# Shaping a minibinder against an Alphaproteobacteria nuclease

The starting design was a 92-residue minibinder that lay across the strands and loops of a nuclease from Alphaproteobacteria.

Target sequence: MARPSSPPAPIEVSGCHAIDGDTLRCGRVRIRLLGIDAAEQPGHCRHGRQCAPGDPRAQRAALQRFSSTKLTVTPIKTDRWGRLVAVVRTTSGENLSCLMLRAGASYVARWDDRDTILRSCRSAVREANHL

Starting binder: DLAEFIPQISDAQFNFLFLARASKSRVSKRRARRVFREFLRRYASPERARRLERRFDRALRGSRPDSGFTVVPLSSNPSIRRLARYIDRALQ

Co-folded model of the target and the binder:
Amino acid sequence: MARPSSPPAPIEVSGCHAIDGDTLRCGRVRIRLLGIDAAEQPGHCRHGRQCAPGDPRAQRAALQRFSSTKLTVTPIKTDRWGRLVAVVRTTSGENLSCLMLRAGASYVARWDDRDTILRSCRSAVREANHL
Amino acid sequence: DLAEFIPQISDAQFNFLFLARASKSRVSKRRARRVFREFLRRYASPERARRLERRFDRALRGSRPDSGFTVVPLSSNPSIRRLARYIDRALQ
């Protein structure tokens, strides 16, 4: 008898480090922020893809600042590289994907599970899409 | 009772919780995998267990413990807290 999974309960974590503008490392867990793509150095993105625009060091620094407190993590899935794709929020409830969009990260609609980021971060997505 | 709760959590949540607790306990990848498999043998269908093991192994390949990382207790969900405590004891 198959049943839909319950919505995931959030888990609080601290001590995370920004790897780049869209990925945190929290202990053994790499957490990929849902629905966004951070800037990459020219020539350091996958072959056949355009690098996301912006300043990669500034975006990593911004994510590090936003992650300096306890975070709430709502897991969505594990991607093919073993990263946990998740919605991540600050203790005040701010969605890190929204914050990173305002800090210059790109919105990627096809990665946005069930339009979660589009609905939660409407103004930030609109601003990012005008690029 | 874990047997009733485990079917209700998602694969992503389950893998996350195990990886986070293994980070906290700083156990080897081999031990983390062994404990995870033993847990799945008790509490998951064979089909779910195979799927969860593949996801866990994939996540574990790129992982390492990080000093300073802390998984804090969830105040609002006693079943998650019970599961976390069970995992911690199993990882001893």

Binder helix 2 set F16 into a hydrophobic patch on the target, while helix 4 met the target loop around W81. The binder's strand paired with the target at E12 and S14, and the loop before that strand laid F69 against target V13, C26 and G27.

All structures and binding effects described here were predicted by computer, not measured. Each variant was compared with the reference, meaning the best design up to that point. Residues belong to the binder unless assigned to the target.

## The helices and their edges

The first variant combined K29→E in helix 3 with R55→Q in helix 4. K29 had only grazed target R28, and R55 had grazed target T78. The pair was computed to be strongly favorable and became the reference. Q55 settled against target T78, and although E29 remained peripheral, L60 and S63 gained contacts with target R28. Shedding positive charge near an arginine-rich surface may have helped, but neither change was tested alone.

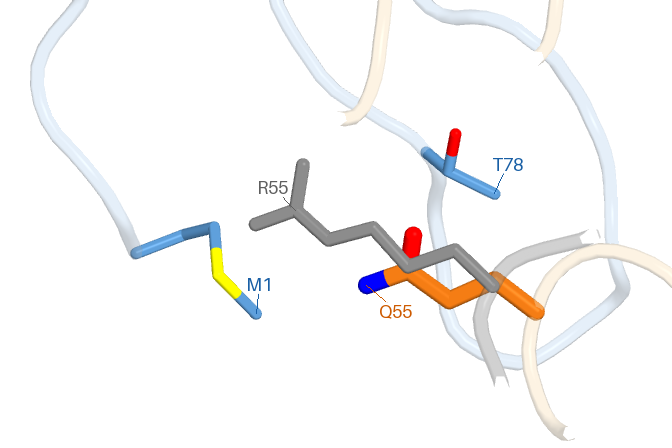
R55→Q with target M1 and T78, showing the old side chain in gray, the new one in orange and target residues in blue. These views use one predicted model apiece and draw its polar contacts as dashes; the discussion ignores those that don't recur across predictions.

D11→P replaced a helix 2 residue that had no consistent contact with the target. It was computed to be unfavorable and was dropped. Proline made no lasting contact either, so the interface offered little explanation. Losing aspartate's charge or its influence on the helix may have mattered.

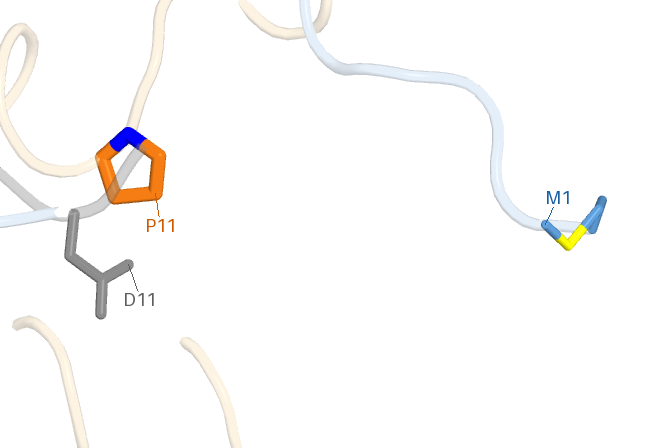
D11→P with target M1.

In helix 4, R58→M replaced an arginine that lay against target R80 and hydrogen-bonded to its backbone. The change was computed to be neutral, and the reference kept arginine. Methionine gave up those contacts but rested on target W81, suggesting that nonpolar packing could compensate here.

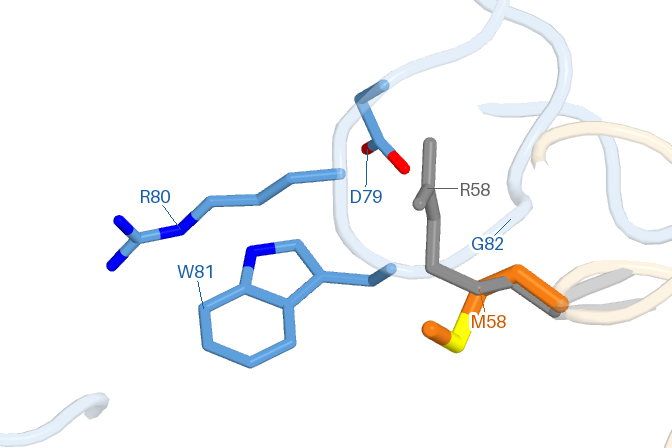
R58→M beside target D79, R80, W81 and G82.

## The paired strand and its surroundings

T70→I altered a residue whose backbone paired with target S14. The result was computed to be unfavorable. Isoleucine turned up against target C26 and G27 instead, the pairings with target S14 and E12 both disappeared, and F69 left target V13. The larger hydrophobic side chain probably pulled the strand out of alignment.

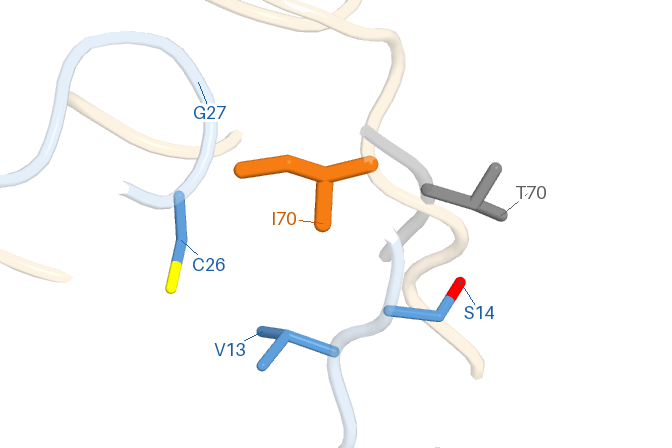
T70→I among target V13, S14, C26 and G27.

The next variant carried A12→Q and E29→D. A12 had nestled against target P75 and K77, while E29 only brushed target R28. Together the changes were computed to be unfavorable. Q12 no longer reached target P75. D29 formed a salt bridge with target R28, but L60 and S63 lost contacts with that arginine, and V72 lost its strand pairing. The new ion pair apparently did not repay these losses, though either change could have caused them.

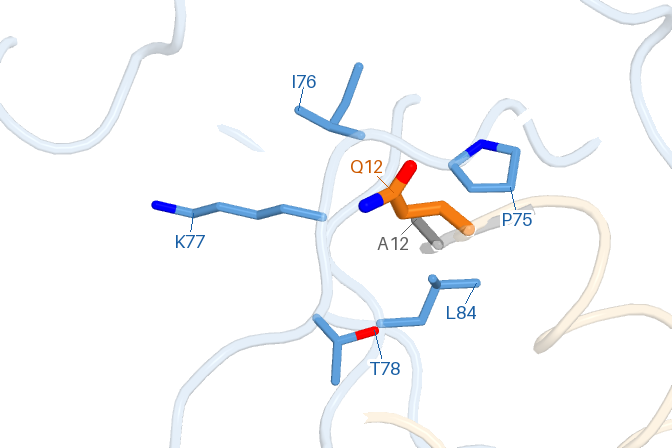
A12→Q near target P75, I76, K77, T78 and L84.

V72→R changed a strand residue that met target E12 through both backbone and side chain. This substitution was computed to be favorable and was carried forward. Arginine preserved the pairing and added a salt bridge to target E12, while the backbones of A22 and S63 gained hydrogen bonds to target R28. Charge complementarity plausibly outweighed the nearby positive charge of target K70, although the salt bridge did not appear in every later model.

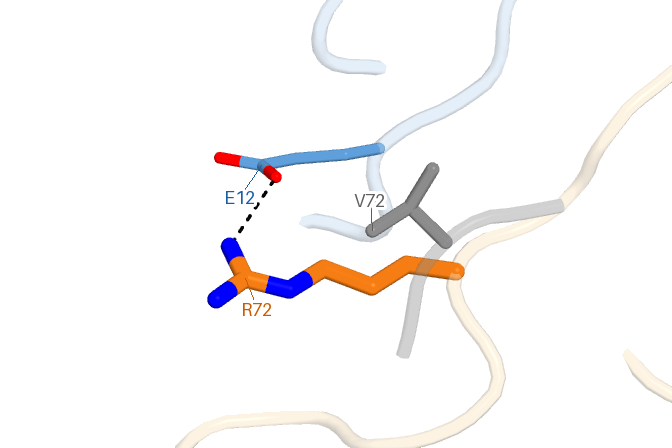
V72→R opposite target E12.

G68→P and F69→V came together in the loop before the strand. G68 had skimmed target S14 and G15, and F69 had covered target V13, C26 and G27. The combination was computed to be unfavorable. P68 made no stable contact, V69 reached only target G15, and L60 and S63 lost interactions with target R28. Valine was probably too short to replace the ring, and proline may also have constrained the loop.

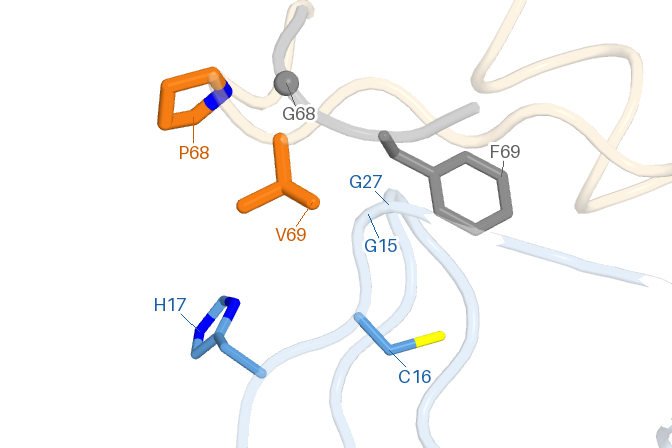
G68→P and F69→V near target G15, C16, H17 and G27, with the old binder laid onto the new pose.

## Helix 2 and the target's N-terminal segment

Another variant paired R21→L with N77→R. R21 had no regular partner on the target, and N77 lightly touched target A9. These changes were computed to be favorable, giving a new reference. L21 stayed clear of the target, but R77 hydrogen-bonded to the backbone of target P7. Q13 also bonded to the backbone of target A9, and L17 met target I11. Arginine's reach may have helped secure this proline-rich segment, though a contribution from L21 could not be excluded.

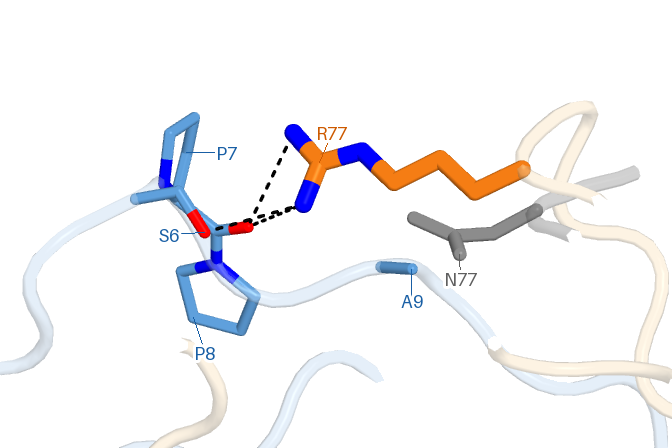
N77→R alongside target S6, P7, P8 and A9.

F16→N was tested with S28→T. F16 had sat among target I11, V29, V73, P75 and L84, whereas S28 was at the fringe of target R28. The variant was computed to be severely unfavorable. No reliable binding pose emerged, so new contacts could not be assigned. Putting a small polar amide into a hydrophobic patch was the likelier cause, but the changes were not separated.

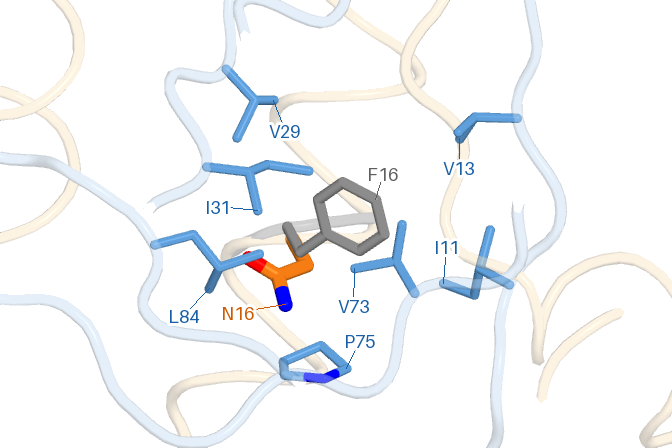
F16→N among target I11, V13, V29, I31, V73, P75 and L84, with the variant laid onto the earlier design's pose.

L17→F and L19→E changed leucines that rested on target I11 and V29, respectively. By a wide margin, this pair was computed to be unfavorable. F17 still touched target I11, but E19 scarcely reached target V29, and R58 lost its packing along target R80, W81 and G82. A carboxylate is a poor partner for valine, which may explain part of the loss.

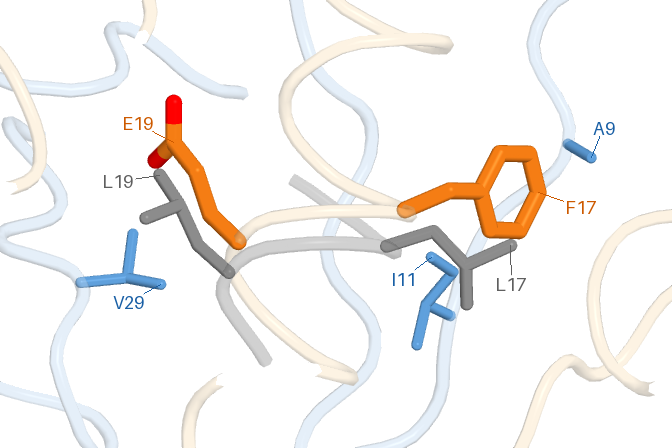
L17→F and L19→E near target A9, I11 and V29.

## Around target C26, G27 and R28

A22→E replaced a small residue whose backbone hydrogen-bonded to target R28. On its own, it was computed to be highly unfavorable. Glutamate formed a salt bridge with that arginine, but the backbone bonds to it from positions 22, 27 and 63 vanished. Target R28 seemed better held by several binder backbone groups than by a competing acidic side chain.

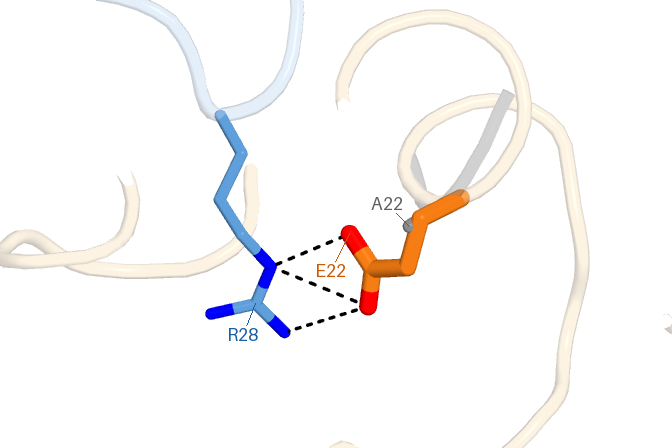
A22→E beside target R28.

F69→V was next combined with L74→Y. F69 had spanned target V13, C26 and G27, and L74 had leaned on target E12. The effect was computed to be large and unfavorable. V69 again reached only target G15, Y74 hardly touched target E12, and A22, L60 and S63 lost contacts with target R28. Poorer packing at both ends of the strand was a plausible cause.

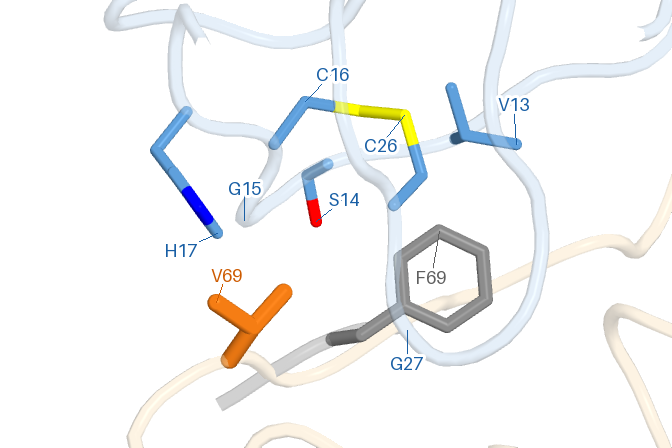
F69→V near target V13, S14, G15, C16, H17, C26 and G27.

F69→A removed the same ring from target V13, C26 and G27 with no accompanying change. It was computed to be strongly unfavorable. Alanine touched target G15 and C26 but neither of the ring's other partners, and more distant contacts at A22 and R58 were lost. This variant isolated position 69 and suggested that its bulk helped seat the whole binder.

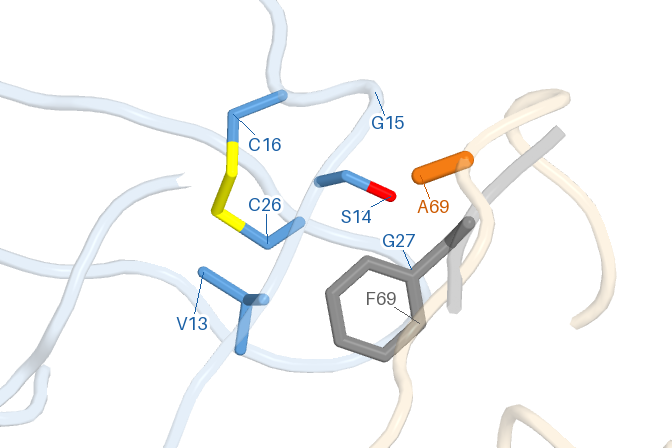
F69→A near target V13, S14, G15, C16, C26 and G27.

S23→F replaced a serine that lay against target G27 and hydrogen-bonded to the backbone of target R28. The larger residue was computed to be very unfavorable. Phenylalanine touched both target residues but could not supply serine's hydrogen bond, and the backbone bonds from A22, V27 and S63 to target R28 also disappeared. The ring probably crowded a closely fitted polar site.

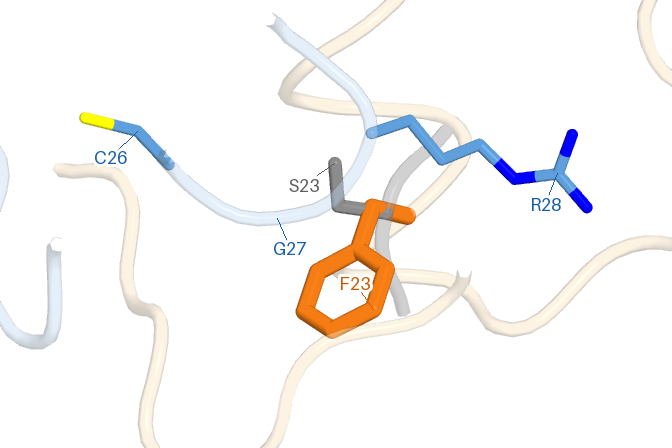
S23→F against target C26, G27 and R28.

R58→M was then paired with F69→H. R58 had run along target R80, W81 and G82, while F69 occupied its patch on target V13, C26 and G27. This variant was computed to be heavily unfavorable. M58 retained only target W81. H69 stayed on target C26 and G27, even bonding to the latter's backbone, but exchanged target V13 for G15, and contacts around target R28 were lost. Since R58→M had been neutral in an earlier reference, the smaller, more polar histidine was the likelier cause.

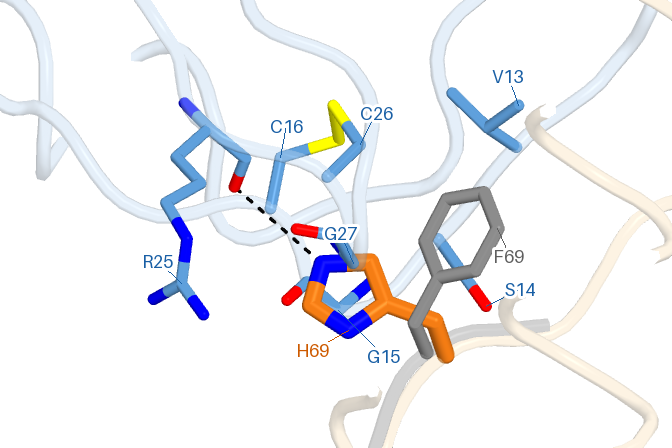
F69→H near target V13, S14, G15, C16, R25, C26 and G27.

## The flank at target I11

L17→F and P73→A changed residues on target I11, which L17 had contacted firmly and P73 only faintly. The pair was computed to be unfavorable. F17 kept its contact and A73 made none consistently, while Q13 lost its bond to target A9 and R58 slipped from target W81 and G82. Those R58 losses had also accompanied F17 earlier, hinting that the ring shifted the binder, although it was never tested alone.

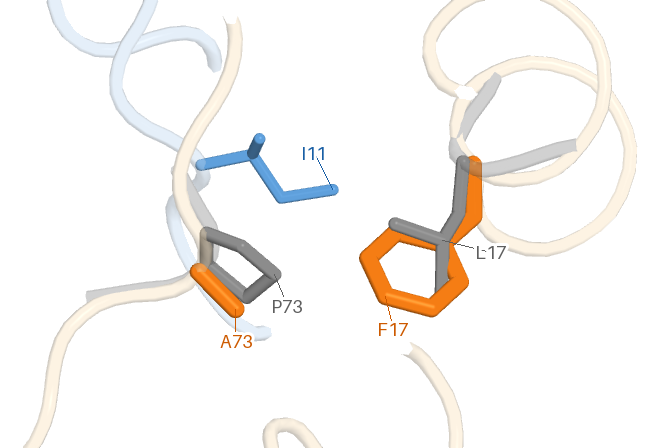
L17→F and P73→A near target I11.

## What this target wants from a binder

The best design carried R21→L, K29→E, R55→Q, V72→R and N77→R. It was computed to be far more favorable than the start, with a confidently predicted interface.

Final binder: DLAEFIPQISDAQFNFLFLALASKSRVSERRARRVFREFLRRYASPERARRLERQFDRALRGSRPDSGFTVRPLSSRPSIRRLARYIDRALQ

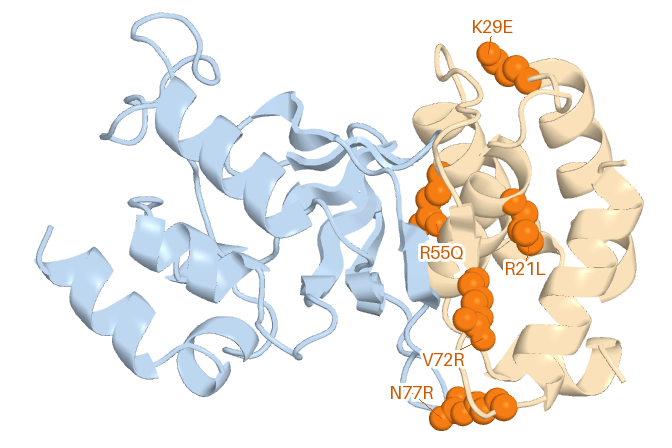
The final complex, with the target in pale blue, the binder in pale orange and side chains that differ from the start as orange spheres.

The predictions favored large hydrophobic anchors: F16 in the patch around target I11, V29 and L84, and F69 across target V13, C26 and G27. The evidence was most direct for F69. Leucines at 17 and 19 and a small A12 supported the first anchor, though these were changed only in pairs.

Near target R28, the predictions favored small side chains, A22 and S23, that left room for hydrogen bonds involving the backbone. Along the strand, they favored T70 with its pairing intact and arginine at 72 facing target E12. At the edges, Q55 and R77 added contacts within favorable pairs, and position 58 tolerated either arginine or methionine.

The changes to avoid, according to these predictions, were smaller or more polar anchors, bulk at 23, isoleucine at 70, proline at 11 and glutamate at 22. A new salt bridge accompanied a computed gain when the surrounding backbone hydrogen bonds survived, and a computed loss when they did not.